Interviewer: What surface of the target does the binder cover?

Designer: The target is a Roadblock/LAMTOR2 domain-containing protein from a Thorarchaeota archaeon. The binder, a minibinder, covers an exposed strand edge and the largely nonpolar helix face beside it. All structures and binding changes here are computed predictions, not laboratory measurements.

Interviewer: The target sequence is: MSVGIAREIMDVLESVSRPLRDNGSFLLTDERGLIIAERLVADVPTNAFAAMASLMAHTAKRVLSSLGGSGNTTVTVVSDDFEIHSRGFLVRNKMFQLSVVVHRPRGRFAYLRHRSLRRGNVERLLGKAADEIQWKLQAHIGEDSALENIAHTQH

The starting binder is: SRPRRDERLPVPMEIRDDDGQLLFRATMRVHIDPDGRVRPERITKVSVPPRDGRRDERVVDLEVQ

Predicted complex (target, then binder):
Amino acid sequence: MSVGIAREIMDVLESVSRPLRDNGSFLLTDERGLIIAERLVADVPTNAFAAMASLMAHTAKRVLSSLGGSGNTTVTVVSDDFEIHSRGFLVRNKMFQLSVVVHRPRGRFAYLRHRSLRRGNVERLLGKAADEIQWKLQAHIGEDSALENIAHTQH
Amino acid sequence: SRPRRDERLPVPMEIRDDDGQLLFRATMRVHIDPDGRVRPERITKVSVPPRDGRRDERVVDLEVQ
């Protein structure tokens, strides 16, 4: 299995995308903002999404630290057309971010038709996915050597 | 065009903990380049929700690269 952890991460993203009825684009980035995994719906500009998500998570962490706080946070930006949520978490002193972009439904009664896109549900699914991914990354690194976690050890 | 390139938009953010409790709000300033890409500039304001019924607002100048 050349990238077993990558498949496990994609399974998580797929499992939380279904309750969103495929209206959410997910992006997992490492501490440098490098894309590790993605599940995108059409018309999401990946580079801009990654840059914004990483900036949101790192900015929130720096502000939280300056206020004397700690812990995982979810950062939300809401515009007319999009909601962006980014959740940072630590694995072995490295910060990862799981982010989701949701296109805001249009029309007066849109949220009655799209209850799955309510902010609380989006935030819950993002948190669940982030927690599952964090657990899988921690368990994978703890069970395998660093060389076995790197796909190039199979080549 | 340069006038479109100089648009600096405040992007309000909300930051919550694992329980969904609002920890603070911040405004991130972004630059929109001519091809529509969003580039971050600086964070200029932080607003902390009140614990005793007052807001604590402060400016935090964070360099974004």

Round one puts leucine in place of the binder's Phe24, phenylalanine in place of Met28 and lysine in place of Val48. What happens?

Designer: Phe24 rests against target Ala60, Val63, Leu64 and Leu67, Met28 against Leu55, and Val48 against Leu67. Predicted binding is reduced, so the parent sequence, the best so far, stays. No reliable pose emerges; losing a ring and adding charge may both disturb this greasy face.

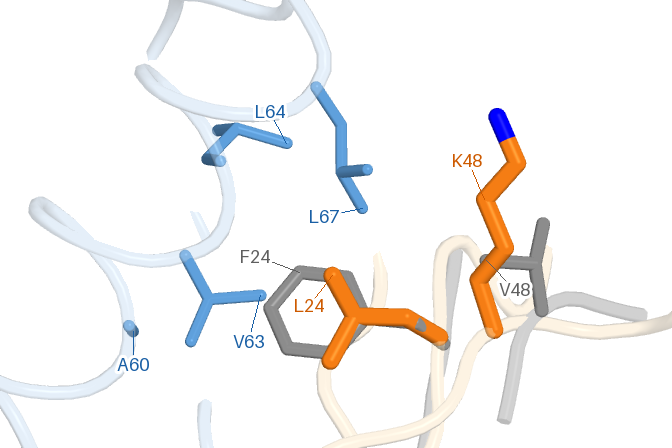
Leucine for Phe24 and lysine for Val48 near Ala60, Val63, Leu64 and Leu67, with old side chains gray, new ones orange and target residues blue. In every panel, a dashed line is a polar contact in that particular model; only those that persist from model to model count as bonds in the text.

Interviewer: What about arginine in place of Met13 and serine in place of Glu14?

Designer: Met13 contacts target Met56, Thr59, Val75 and Val77; Glu14 pairs its backbone with Thr76 and forms a salt bridge with Arg119. Computed binding goes down sharply, leaving the pose uncertain. Burying arginine among mostly nonpolar residues is a plausible cause.

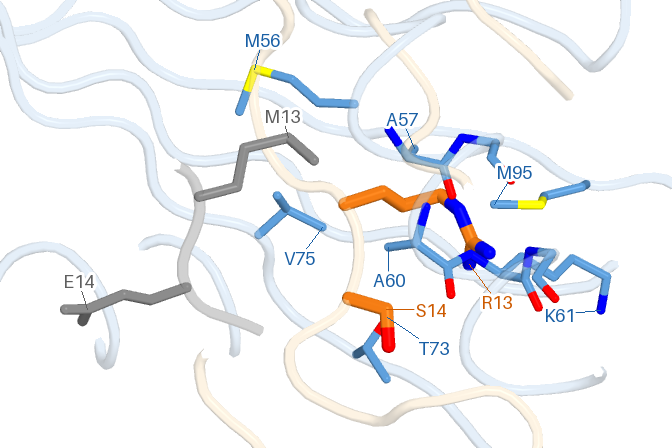
Arginine for Met13 and serine for Glu14, overlaid on the parent pose near target Met56, Ala60 and Val75.

Interviewer: And leucine in place of Pro3, with arginine in place of Pro10?

Designer: Neither proline holds a steady contact. Predicted binding is improved, and both edits are kept. The replacements hold none either, so contacts don't explain the gain.

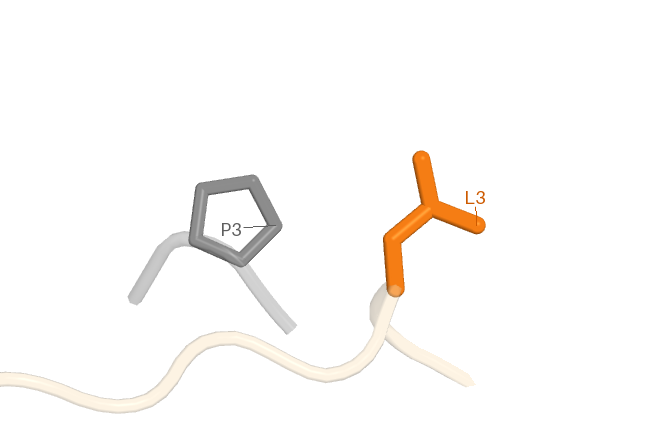
Leucine for Pro3, with no target residue close enough to draw.

Interviewer: What does glutamate in place of Pro12 do?

Designer: Pro12, in the first strand, grazes target Thr76 and Val77. The edit is predicted to strengthen binding and is kept. Glu12 makes a backbone hydrogen bond with Val78, probably extending the strand pairing by supplying the amide hydrogen proline lacks. The pose also shifts, bringing binder Leu3 onto target Ala48, Phe49 and Phe82.

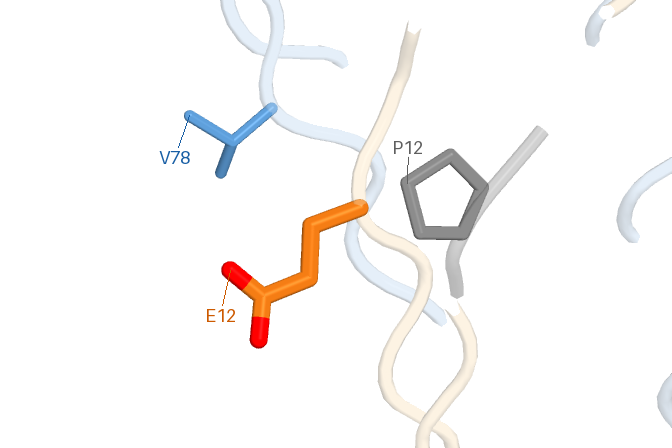
Glutamate for Pro12 beside target Val78.

Interviewer: Next come glutamine in place of Arg2, glutamate in place of Arg5 and glutamine in place of Val11.

Designer: Arg2 brushes target Asp81, Phe82 and His103, Arg5 lies against Asn47, and Val11 against Val77. The variant scores far below the parent sequence, with no dependable pose. Losing valine's nonpolar contact or the arginines' charges could be responsible.

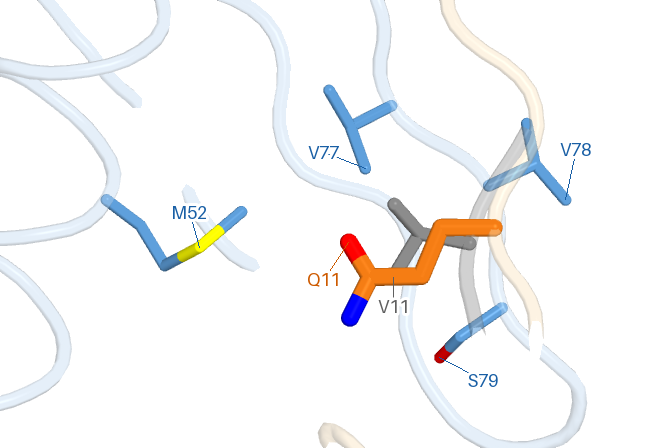
Glutamine for Val11 near target Met52, Val77, Val78 and Ser79.

Interviewer: How about serine in place of Thr27, leucine in place of Asp52 and phenylalanine in place of Leu62?

Designer: Only Leu62 reaches the target, skimming Thr59. Predicted binding is essentially unchanged, and the parent sequence stays. Phe62 merely skims Thr59 and Arg62, probably too lightly to matter.

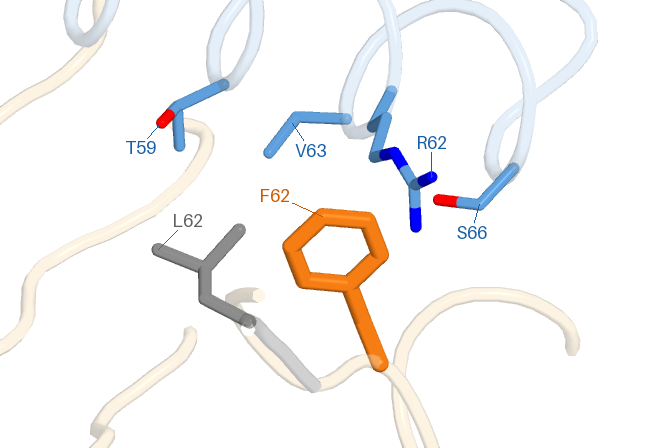
Phenylalanine for Leu62 near target Thr59, Arg62, Val63 and Ser66.

Interviewer: And histidine in place of Pro49, with leucine in place of Asp52?

Designer: Both original loop residues lack lasting contacts. The pair scores about level with the parent sequence and is dropped. Leu52 reaches target Leu67, apparently adding little.

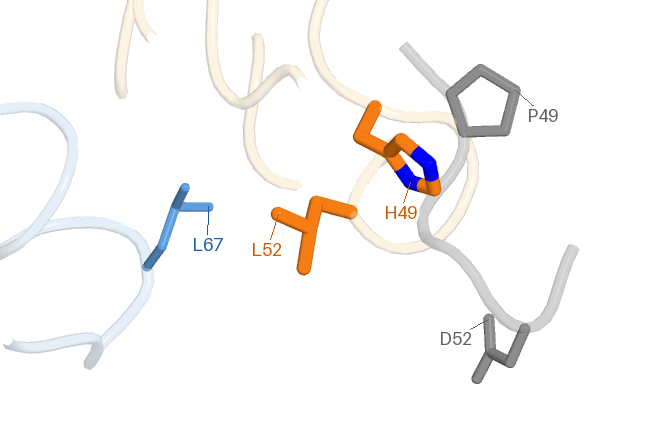
Leucine for Asp52 and histidine for Pro49 near target Leu67.

Interviewer: What follows from lysine in place of Leu3, serine in place of Glu14 and phenylalanine in place of Val38?

Designer: Leu3 sits against target Ala48, Phe49 and Phe82, Glu14 bonds with Thr76 and Arg119, and Val38 meets Ala51, Met52 and Leu55. The combination is strongly disfavored by the calculation. Lys3 leaves the aromatic patch, Ser14 keeps only the backbone bond, and Phe38 contacts Ala48 and Met52 instead. Lost nonpolar packing may explain it, though no edit is isolated.

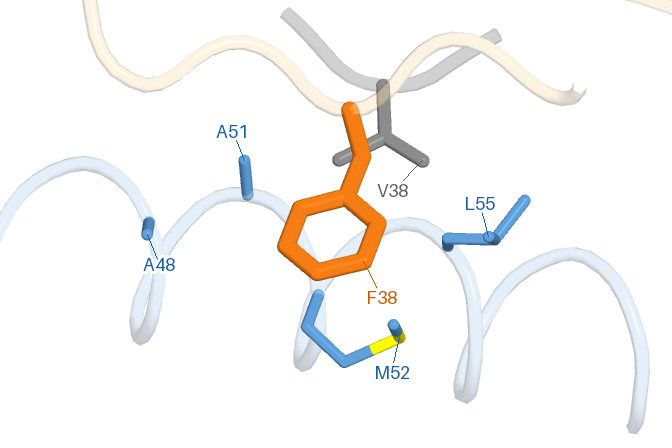
Phenylalanine for Val38 near target Ala48, Ala51, Met52 and Leu55.

Interviewer: What about valine in place of Met13, alone?

Designer: Met13 spans target Leu55, Met56, Thr59, Val75 and Val77. Computed binding goes down. Val13 only grazes Val75, Thr76 and Val77, suggesting that this position needs length to reach the helix as well as nonpolar character.

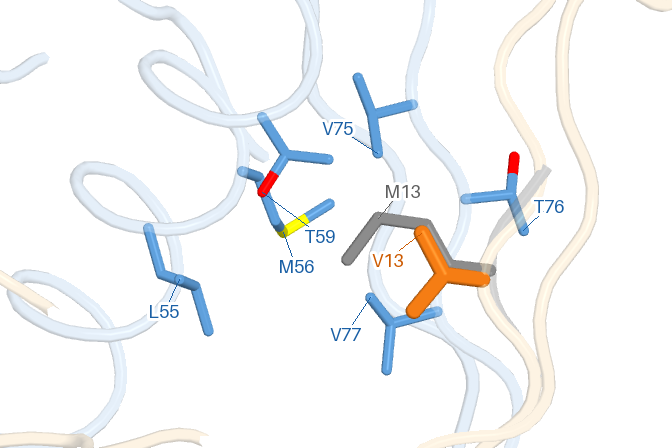
Valine for Met13 near target Leu55, Met56, Thr59, Val75 and Val77.

Interviewer: And leucine in place of Asp52 by itself?

Designer: Asp52 has no stable partner on the target. Predicted binding is about unchanged, so the edit is dropped. Leu52 finds no partner either. Binder Glu14 loses its salt bridge with target Arg119, which hints that the bridge is dispensable.

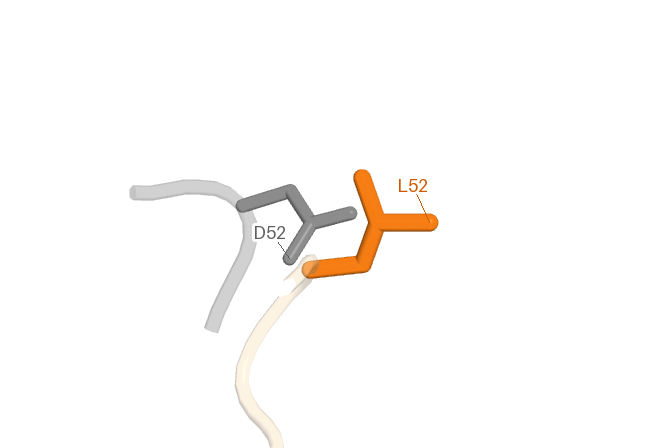
Leucine for Asp52, with no target residue near enough to show.

Interviewer: Now alanine in place of Asp18, aspartate in place of Glu57 and phenylalanine in place of Leu62?

Designer: Asp18 leans on target Asn72, Glu57 has no steady contact, and Leu62 brushes Thr59. Computed binding holds about level, and nothing is kept. Ala18 bonds backbone to backbone with Asn72 and Phe62 settles against Thr59, seemingly an even trade.

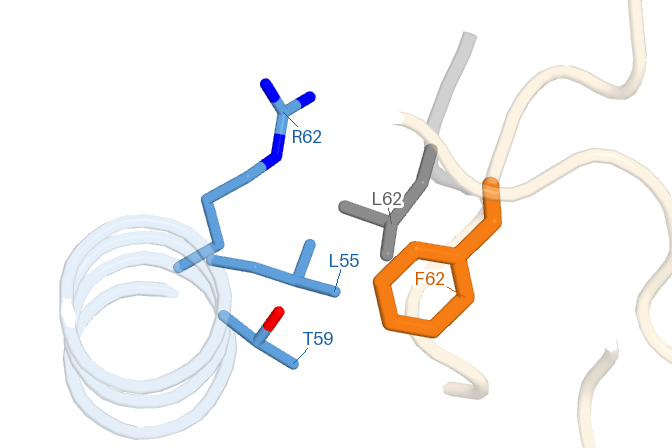
Phenylalanine for Leu62 near target Leu55, Thr59 and Arg62.

Interviewer: What of methionine in place of Glu12, tryptophan in place of Ile32 and tyrosine in place of Val60?

Designer: Glu12 pairs with target Val78, Ile32 touches Ala48 and Met52, and Val60 touches Val63. Together the edits are predicted to weaken binding. Met12 keeps the backbone bond and Tyr60 hydrogen-bonds to Ser66. Trp32 reaches Phe82 while binder Leu3 loses Ala48 and Phe49, so the large ring may be crowding it out.

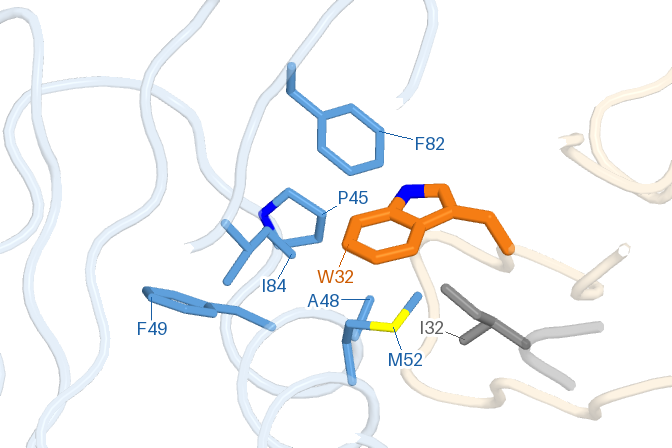
Tryptophan for Ile32 near target Ala48, Phe49, Met52 and Phe82.

Interviewer: And leucine in place of Asp52 with phenylalanine in place of Leu62?

Designer: Asp52 holds no contact, and Leu62 just grazes target Thr59. Predicted binding is practically unchanged, so the parent sequence stands. Neither replacement engages the target steadily.

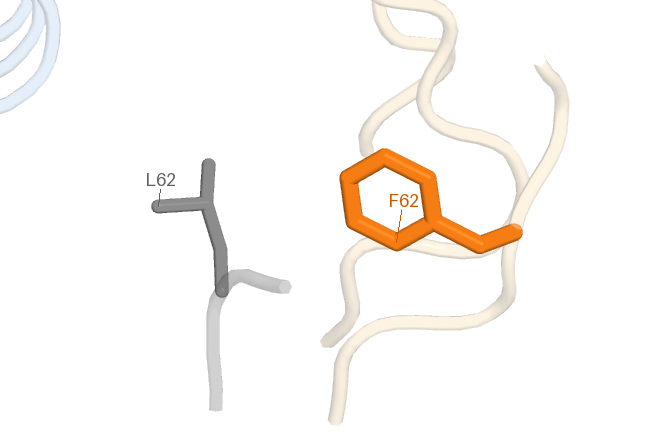
Phenylalanine for Leu62, with no target residue within drawing range.

Interviewer: How about valine in place of Pro40, phenylalanine in place of Leu62 and valine in place of Glu63?

Designer: Pro40 now lacks a steady contact, while Leu62 and Glu63 brush target Thr59 and Arg62 respectively. Computed binding goes up, and all three edits carry forward. Val40 meets target Leu55, Phe62 lies against Arg62, and the new Val63 grazes the target's Val63. Since earlier Phe62 variants are neutral, the valines may matter more, with Val40 suiting both its strand and the nonpolar helix face.

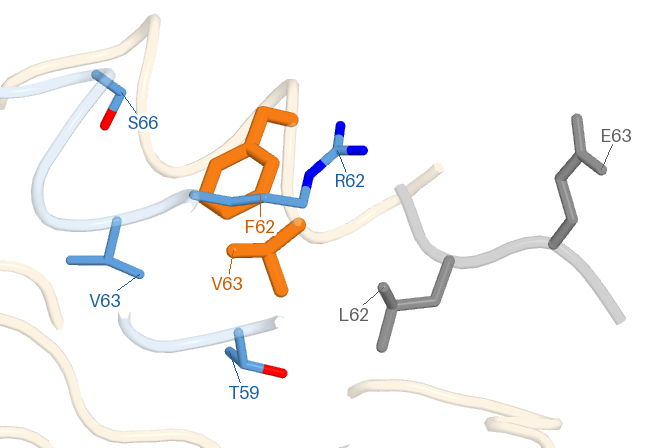
Phenylalanine for Leu62 and valine for Glu63 near target Thr59, Arg62, Val63 and Ser66.

Interviewer: What does valine in place of Ile15 do?

Designer: Ile15 nestles among target Thr59, Ala60, Val63, Thr73 and Val75. The variant scores about the same as the parent sequence, which stays. Val15 retains all but Thr59, so a slightly smaller branched side chain seems sufficient.

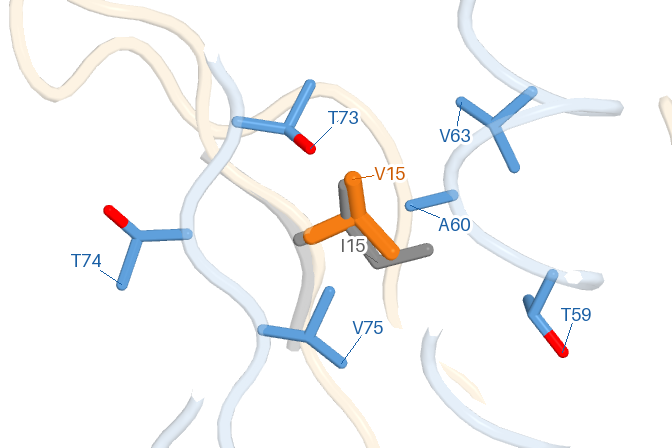
Valine for Ile15 near target Thr59, Ala60, Val63, Thr73 and Val75.

Interviewer: And leucine in place of Val30, with histidine in place of both Ser47 and Pro49?

Designer: Val30 lightly touches target Met52 and Leu55; the others have no lasting contact. This set is favored by the calculation and becomes the parent sequence. Leu30 fits against Met52 and Leu55, His49 brushes Leu67, and His47 stays free. Leucine's extra reach is a likely contributor, though it isn't tested alone.

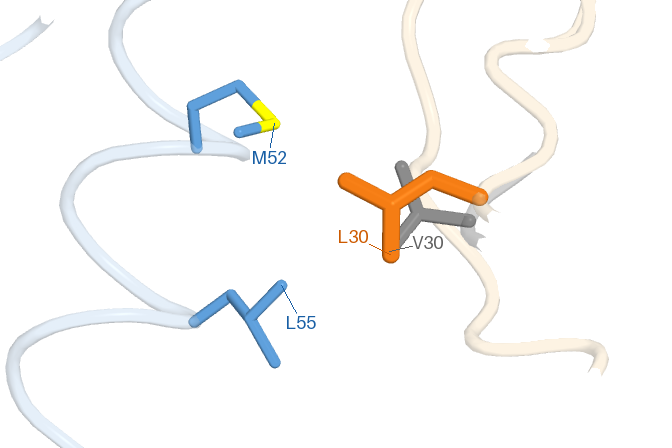
Leucine for Val30 beside target Met52 and Leu55.

Interviewer: Then methionine in place of Ile43, histidine in place of Lys45 and leucine in place of Asp52?

Designer: None of the originals contacts the target steadily. Predicted binding is reduced. Leu52 gains target Ser66 and Leu67, but binder Val11, Ile15 and Phe62 each lose a contact. With Leu52 neutral earlier, the other edits may be unsettling the binder's fold.

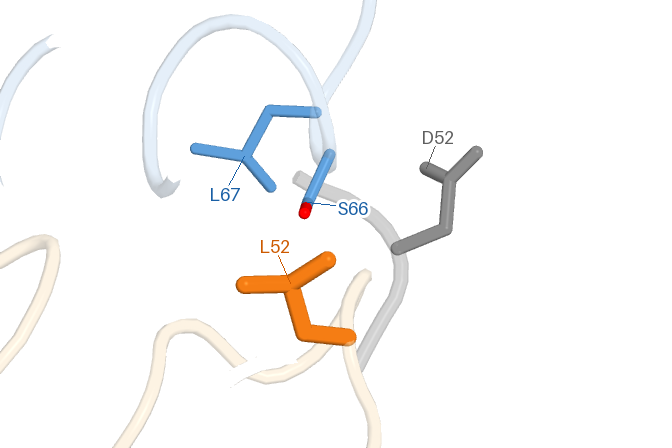
Leucine for Asp52 near target Ser66 and Leu67.

Interviewer: What about serine in place of Asp35, lysine in place of Gly36 and glycine in place of Asp61?

Designer: Asp35 makes a backbone hydrogen bond to target Asn47, Gly36 skims Asn47, Ala48 and Ala51, and Asp61 has no steady partner. The variant scores below the parent sequence. Lys36 contacts Asn47, but Ser35 loses the bond. The turn may need glycine's flexibility, and Gly61 could loosen the binder's helix.

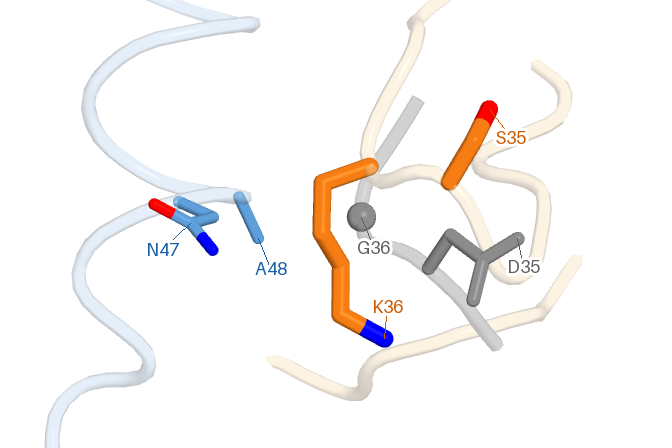
Lysine for Gly36 and serine for Asp35 near target Asn47 and Ala48.

Interviewer: And phenylalanine in place of Leu3, with glutamine in place of Arg58?

Designer: Leu3 touches target Phe49 and Phe82; Arg58 has no consistent contact. Computed binding goes down. Phe3 adds Pro45, Ala48 and Ile84, while binder Arg5 loses Pro45 and Phe62 loses Ser66. The ring may displace its neighbors, but Gln58 could also be responsible.

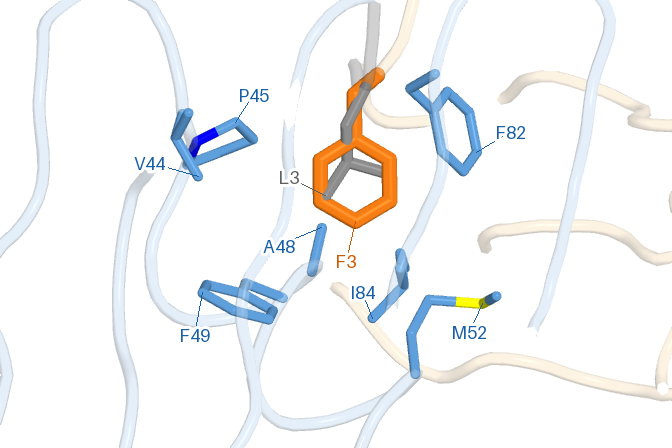
Phenylalanine for Leu3 near target Pro45, Ala48, Phe49, Phe82 and Ile84.

Interviewer: Which design comes out best overall?

Designer: The one from round sixteen, which scores far above the start and has a confidently predicted interface: SRLRRDERLRVEMEIRDDDGQLLFRATMRLHIDPDGRVRVERITKVHVHPRDGRRDERVVDFVVQ

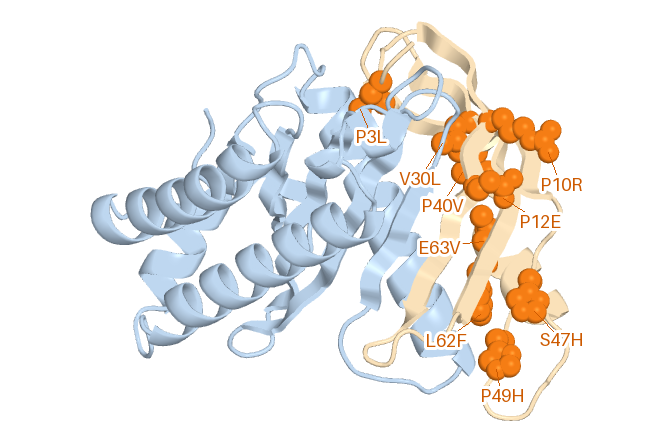
The final complex, target pale blue and binder pale orange, with side chains that differ from the start as orange spheres.

Interviewer: So what does this target want from a binder?

Designer: The predictions favor a strand whose residues 12, 14 and 16 pair their backbones with target Val78, Thr76 and Thr74. Between them, the favored side chains are nonpolar: Val11, a long Met13, and isoleucine or valine at 15. Binder Phe24, Leu30, Val38, Val40 and Val48 cover the target helix from Ala51 to Leu67, Phe62 lies at its rim, and Leu3 meets target Phe49 and Phe82.

They argue against proline at 12 and a short side chain at 13. Less certainly, because those edits come in groups, they disfavor polar or charged replacements at 3, 11, 13 and 48, bulky rings at 3, 32 and 38, and disturbing the Asp35–Gly36 turn. Extra contacts at the edge, such as leucine makes at 52, bring no predicted gain.